The target was a LytR/CpsA/Psr regulator C-terminal domain-containing protein from Gemmatimonadota, and the sequence used may be just one domain of it.

Target sequence: MRRVALAVITLAVGAAGVWWTWQRLAADQSEFPIPGEGDHVAVEVLNATGIDGLARAITRQLRHRGIDVVYFGTAPTDTLQTTIIAVRGADTAVAGRVRDALGVGRIVIDQDPRLLLDASVLLGRDAAPTGHFSP

The binder was a nanobody of 118 residues, which started as: EVQLQESGGGLVQAGGSLRLSCAASGSISSYNVLGWYRQAPGKQREVVAVISSNGRTRYVDSVKGRFTISRDNAKNTVYLQMNSLKPEDTAVYYCNVRKSFSSPDDEWGKGTLVTVSS

Predicted structure:
Amino acid sequence: MRRVALAVITLAVGAAGVWWTWQRLAADQSEFPIPGEGDHVAVEVLNATGIDGLARAITRQLRHRGIDVVYFGTAPTDTLQTTIIAVRGADTAVAGRVRDALGVGRIVIDQDPRLLLDASVLLGRDAAPTGHFSP
Amino acid sequence: EVQLQESGGGLVQAGGSLRLSCAASGSISSYNVLGWYRQAPGKQREVVAVISSNGRTRYVDSVKGRFTISRDNAKNTVYLQMNSLKPEDTAVYYCNVRKSFSSPDDEWGKGTLVTVSS
Repeated sequence: MRRVALAVITLAVGAAGVWWTWQRLAADQSEFPIPGEGDHVAVEVLNATGIDGLARAITRQLRHRGIDVVYFGTAPTDTLQTTIIAVRGADTAVAGRVRDALGVGRIVIDQDPRLLLDASVLLGRDAAPTGHFSP
Repeated sequence: EVQLQESGGGLVQAGGSLRLSCAASGSISSYNVLGWYRQAPGKQREVVAVISSNGRTRYVDSVKGRFTISRDNAKNTVYLQMNSLKPEDTAVYYCNVRKSFSSPDDEWGKGTLVTVSS
């Protein structure tokens, strides 16, 4: 009786954990409305800090300011202190709009028109909220 | 690393349609930015379309409304549906995969020729 009940509970907890993880992964990239048509500034946001949830939080902030975050994820490094805003498209002024929406960042010019992207945002620790940050 | 092979190119009349496929030798699920590029004779390679892992797509202006990029991770394949083809769409079409937009490490296909006759 107890061994069968324990096995059932363990399987149910495991299945619920897998289902919950899958639901969170499926929802992560679609949390905010897809931007409509028009000439929005299109960026990628990469977390280079190791702070869980930072790219998602900054994506929410940028999207509220009208910036089209077309991808957010994790950078290969996790030790960046100063956020970098790399201009990818022809319009170098776009980085100032991203900087204003973000509140931090050093602007670098590293254009690549093959990306179909206006800028890459590499989040450093200076982009993390001071005080009460809970991911 | 994966190897990419395009197919579905050929000769088509203006106004016609083609569907390009890019088959990968292994899983593409770890590549977050997939794209199609083209190179016309005497021109530099240009971007046509990109798709990110969350399904967002972007297109060069000259193909918006006519071309659709898509992917099937289970088949490790990227597609380009090309409708309302014009002679200026004539080019060798290449697929490309990369980890993120800014990643320096990418993989290119060998290309497939599309010729659109008037």

The site on the target combined strand residues, including E44, L46, Y71 and F72, with a loop from D68 to V70 and a leucine-rich stretch from R114 to L117. The nanobody met it with all three CDR loops and part of its framework. Residues are numbered sequentially along each chain, without an antibody numbering scheme.

Every structure and binding effect here is a computed prediction that only experiments could confirm. In each round, a script made one substitution in the best nanobody so far, which we will call the parent.

## Round 1: position 102

We begin in CDR3, where S to H at position 102 was predicted to destabilize the complex greatly. The serine had hydrogen bonded to target E44 through both its backbone and its side chain. With histidine, the model found no reliable placement for the nanobody. A small hydroxyl suits a carboxylate at close range, and the ring may have been too bulky to take its place.

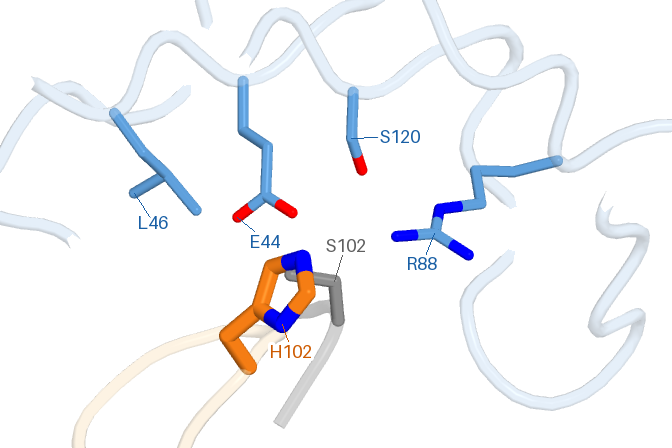
S to H at position 102 near target E44, L46, R88 and S120, with the old side chain in gray, the new one in orange and target residues in blue. Here and below, any dashes link polar atoms that lie close in one sampled model; only those that persist from model to model count as bonds in the text.

## Round 2: position 56

R to E at position 56, in CDR2, ranked higher and became the new parent. The arginine had formed a salt bridge with target D68 and rested against V70. Glutamate kept the V70 contact but put a negative charge beside D68, and binder F101 lost its contact with target L115. Trading a salt bridge for like charges would normally be a cost, so these contacts do not explain the gain.

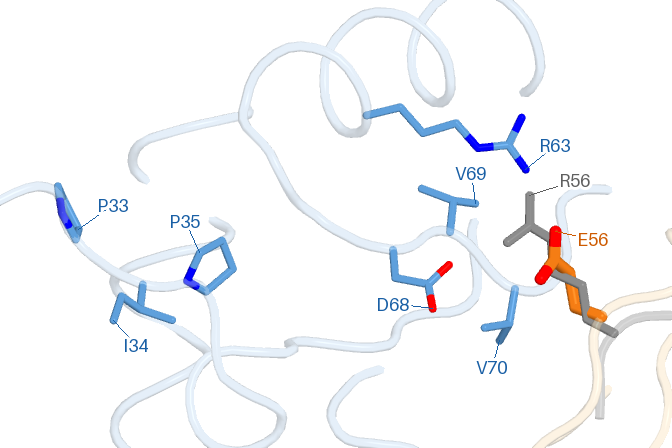
R to E at position 56, with target residues including R63, D68, V69 and V70.

## Round 3: position 101

By the model, F to I at position 101 made the nanobody far less likely to bind. This CDR3 phenylalanine had nestled among target E44, V70, Y71 and L117, while its backbone hydrogen bonded to E44. The variant could not be placed with confidence. Isoleucine is hydrophobic too, which suggests that the size and flat shape of the ring mattered.

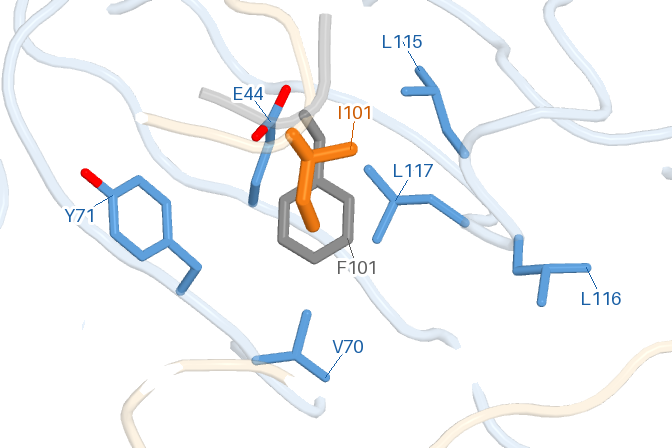
F to I at position 101, among target E44, V70, Y71 and L115 to L117.

## Round 4: position 53

S to G at position 53, in CDR2, ranked far below the parent. The serine had only grazed target Y71, and glycine only grazed V70. Elsewhere, binder F101 regained target L115 and binder S102 gained a hydrogen bond to target R88, while binder S100 lost contact with target L46. Those mixed shifts do not clearly account for the drop, though glycine may have loosened the loop.

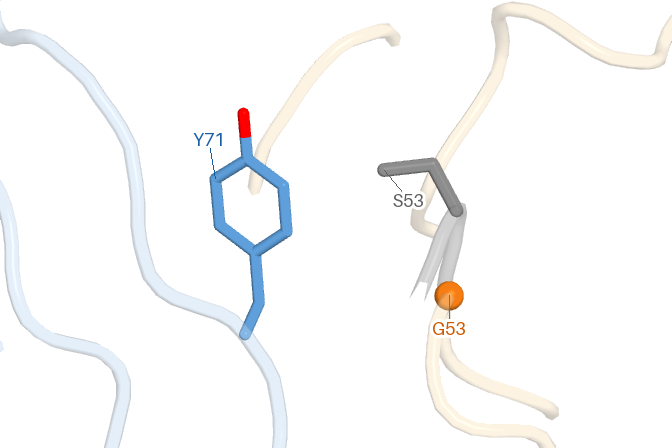
S to G at position 53, beside target Y71.

## Round 5: position 99

K to Y at position 99, in CDR3, ranked lower. Both lysine and tyrosine made only glancing contact with target Y71, so the added ring brought no real packing. The contacts leave the decline unexplained.

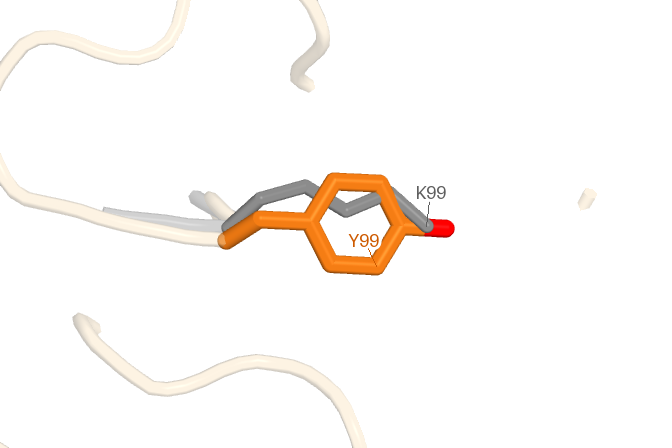
K to Y at position 99, with no target residue near enough to be drawn.

## Round 6: position 32

In CDR1, N to S at position 32 was predicted to destabilize the complex severely. In the parent, the asparagine both lay against target Y71 and hydrogen bonded to it. The serine variant gave no trustworthy arrangement of the two proteins. Serine can form hydrogen bonds, but it may have been too short to do both jobs.

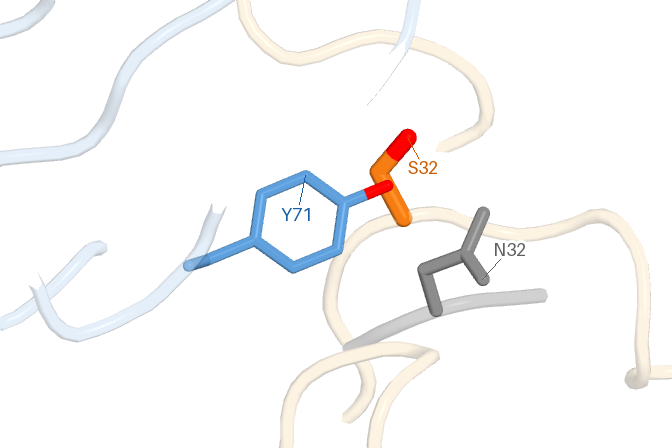
N to S at position 32, next to target Y71.

## Round 7: position 98

R to S at position 98, in CDR3, left the nanobody much less likely to bind in the model. The arginine had merely brushed target L115, yet without it the predicted complex became uncertain. So faint a contact does not explain the loss. One possibility is that the arginine helped hold CDR3 in shape.

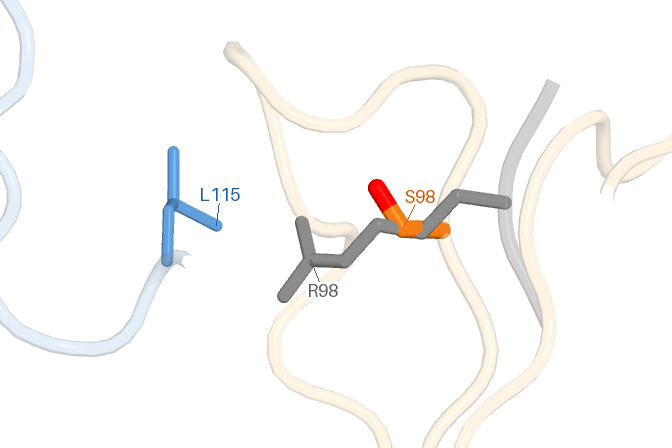
R to S at position 98, near target L115.

## Round 8: position 101

F to H at position 101 ranked far lower. Phenylalanine had fitted against target E44, V70, Y71 and L117, whereas histidine yielded no dependable binding geometry. Histidine keeps a flat ring but is smaller and more polar. Taken with the isoleucine result, this suggests that the spot needed a side chain both aromatic and strongly hydrophobic.

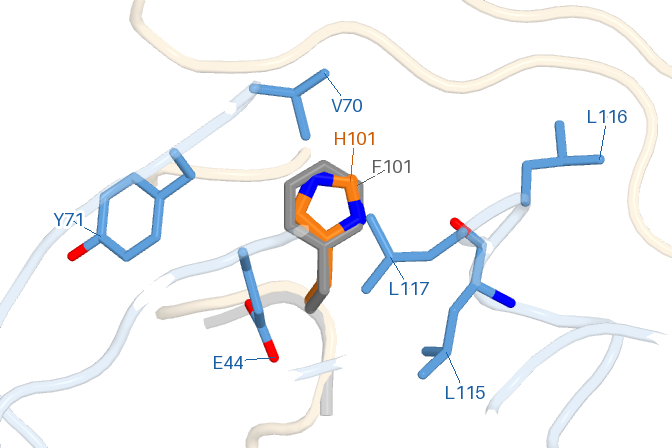
F to H at position 101, surrounded by target E44, V70, Y71 and L115 to L117.

## Round 9: position 52

A large destabilization was predicted for S to R at position 52, in CDR2. The serine had hydrogen bonded to the backbone of target V70, and with arginine the model could not settle on a complex. A serine that reaches the target's backbone must sit close to it, so there was probably little room for a long, charged replacement.

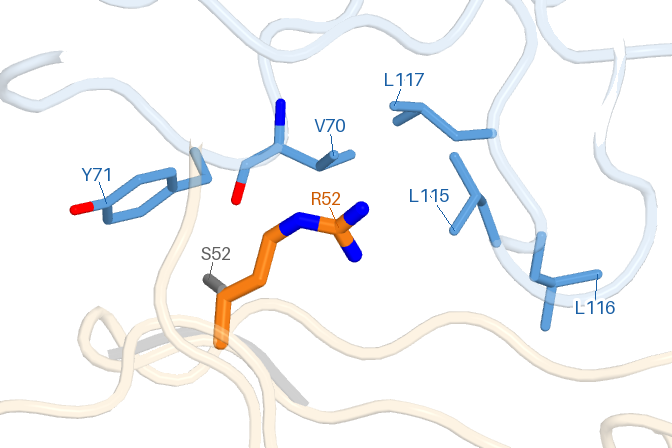
S to R at position 52, with the variant laid onto the parent's pose near target V70, Y71 and L115 to L117.

## Round 10: position 102

S to G at position 102 made binding far less likely, by the model. Glycine removed the hydroxyl that had bonded to target E44, and the nanobody's placement became unreliable. Since both a larger and a smaller residue fared badly here, serine seems to have offered the right hydrogen bonding group at the right reach.

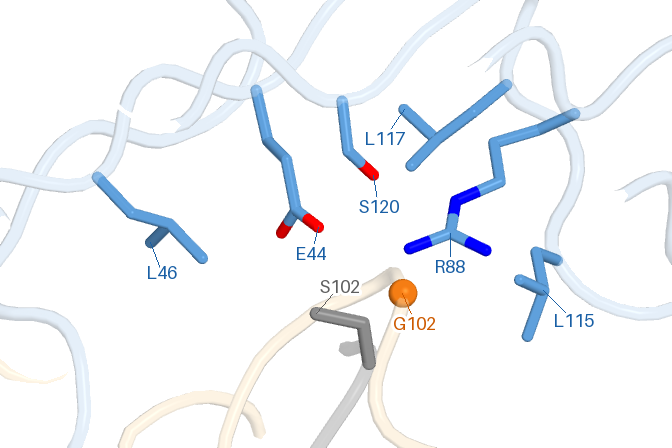
S to G at position 102, with target residues including E44, R88 and S120.

## Round 11: position 59

Y to E at position 59, in CDR2, fell far down the ranking. Either side chain only skimmed target L116, so the contacts offer no explanation. The tyrosine may have supported the nanobody's own structure beside R58, a binder residue that engaged L116 directly.

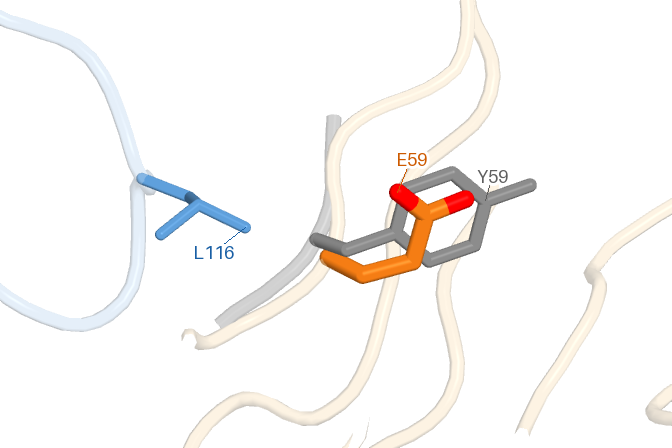
Y to E at position 59, near target L116.

## Round 12: position 50

The model predicted that V to T at position 50, in CDR2, would strongly destabilize the complex. Valine had pressed against target L116, and the threonine variant had no convincing docked arrangement. The two side chains are nearly the same shape, but threonine swaps a methyl for a hydroxyl. A polar group was probably a poor partner for the leucine.

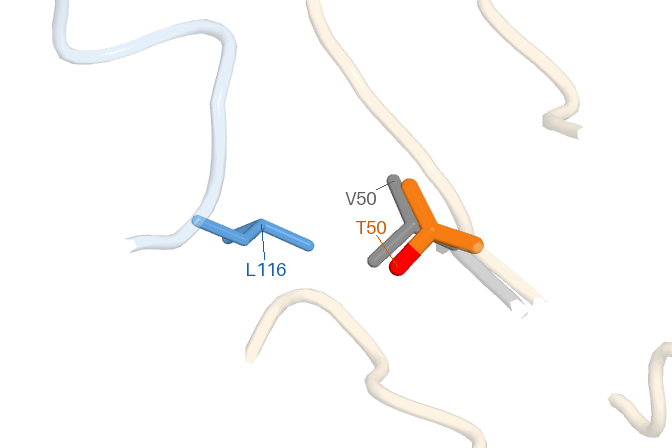
V to T at position 50, beside target L116.

## Round 13: position 54

N to Q at position 54, in CDR2, was predicted to stabilize the complex, and it joined E56 in the parent. Asparagine had hardly reached target V70, Y71 and F72. Glutamine lay against both Y71 and F72 and hydrogen bonded to the backbone of F72. Its extra methylene apparently carried the same amide far enough to engage the strand.

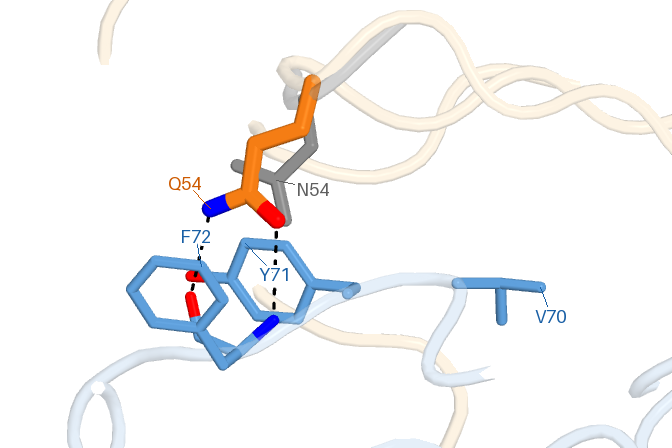
N to Q at position 54, alongside target V70, Y71 and F72.

## Round 14: position 56

E to D at position 56 left the ranking essentially unchanged, so the parent kept glutamate. Both acids rested on target V70 with their charge close to D68. Side chain length seemed to matter little between the two, and the advantage of an acid over arginine remained unexplained.

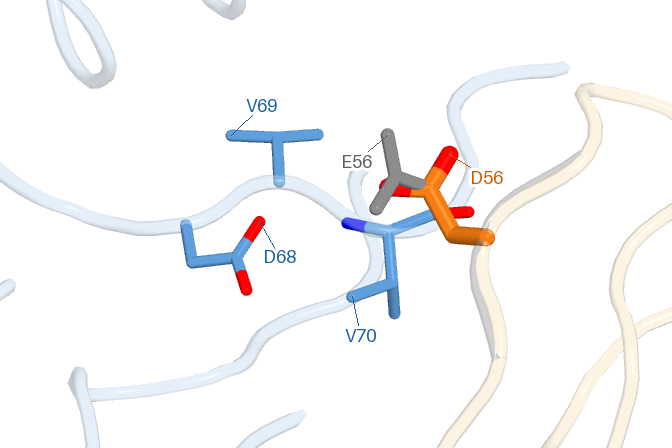
E to D at position 56, near target D68, V69 and V70.

## Round 15: position 52

With S to M at position 52, the design ranked far lower. Methionine made packing contact with target V70 but gave up the hydrogen bond to its backbone, and binder R58 lost contact with target A42. There were gains too: binder F101 reached target L115, and binder S102 bonded to target R88 and S120. These did not rescue the design. As with arginine, the likely trouble was a long side chain replacing a small, well placed hydroxyl.

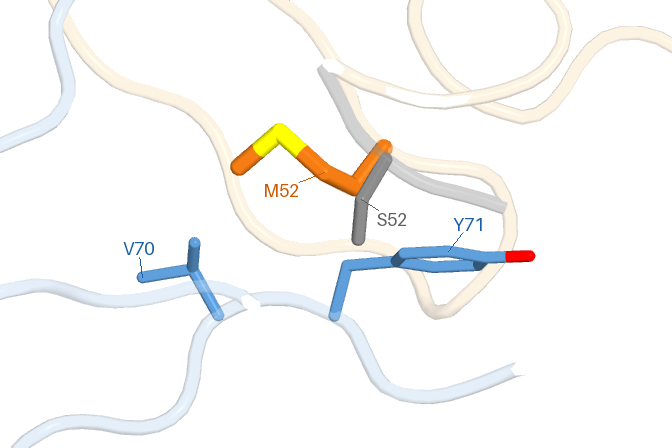
S to M at position 52, next to target V70 and Y71.

## Round 16: position 53

S to G at position 53, now on the parent carrying Q54, again made the nanobody far less likely to bind in the model. Serine's faint touch on target Y71 gave way to no consistent contact. Binder S102 gained hydrogen bonds to target R88 and S120, while binder S100 once more lost target L46. The repeat suggests an indirect role for this serine, perhaps in keeping CDR2 in shape.

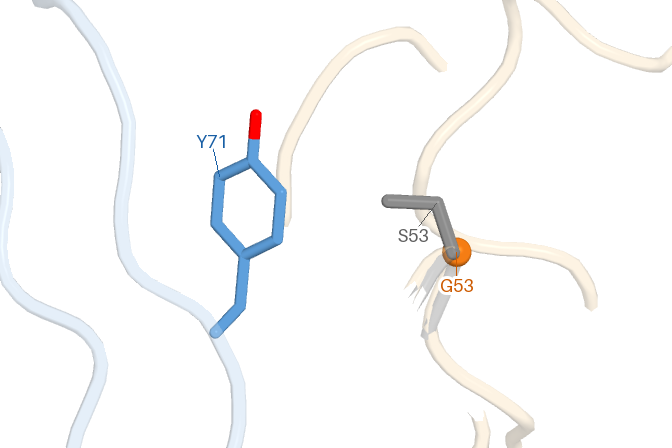
S to G at position 53, shown with target Y71.

## Round 17: position 100

S to F at position 100, in CDR3, ranked higher and was carried forward. Serine had sat against target L46 and Y71. Phenylalanine kept both contacts and extended to P76. A leucine, a tyrosine and a proline offer a largely nonpolar surface, which the broad ring probably covered better.

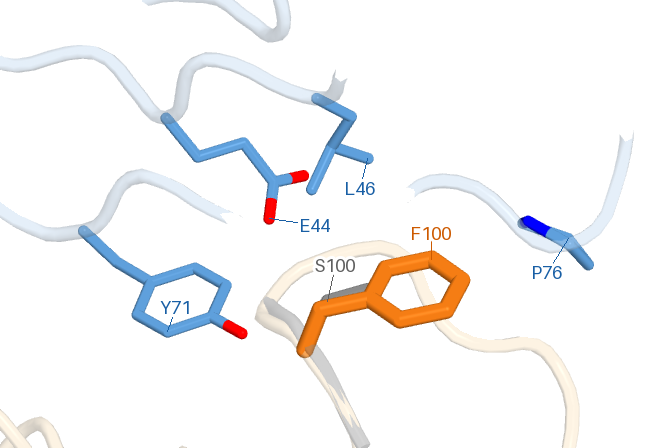
S to F at position 100, with target E44, L46, Y71 and P76.

## The resulting design

The best design overall carried R to E at position 56, N to Q at position 54 and S to F at position 100. It ranked far higher than the starting nanobody, and its interface was predicted with confidence.

Final sequence: EVQLQESGGGLVQAGGSLRLSCAASGSISSYNVLGWYRQAPGKQREVVAVISSQGETRYVDSVKGRFTISRDNAKNTVYLQMNSLKPEDTAVYYCNVRKFFSSPDDEWGKGTLVTVSS

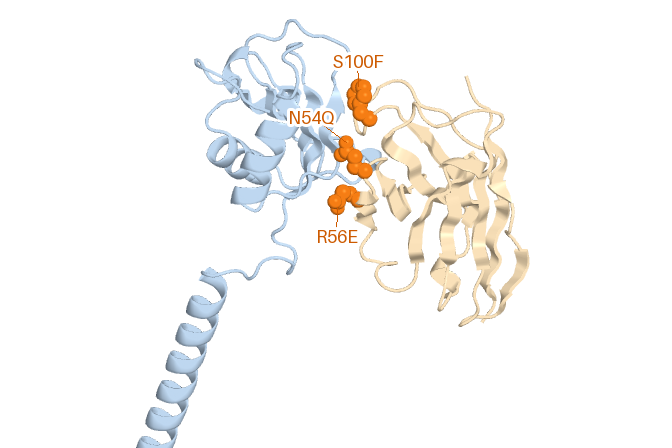
The whole final complex, with the target in pale blue, the binder in pale orange and the side chains that differ from the start as orange spheres.

So what does this target want from a binder? In CDR3, the predictions favored phenylalanine at position 100 over target L46, Y71 and P76, another phenylalanine at 101 against V70, Y71 and L117, and serine at 102 to hydrogen bond with E44. In CDR1, they favored asparagine at 32 against target Y71.

In CDR2, they favored polar side chains long enough to meet the target's backbone, with serine at 52 for V70 and glutamine at 54 for F72, plus a nonpolar valine at 50 against L116. Either acid served at 56, despite target D68 nearby. Binder Y37, V47 and R58 also met the target around R114 and L116, but they were never varied.

The predictions argued against bulk at 52, a polar group at 50, a shorter side chain at 32, and replacing F101 or S102. They also favored keeping binder S53, Y59, R98 and, less strongly, K99, even though these made little contact with the target.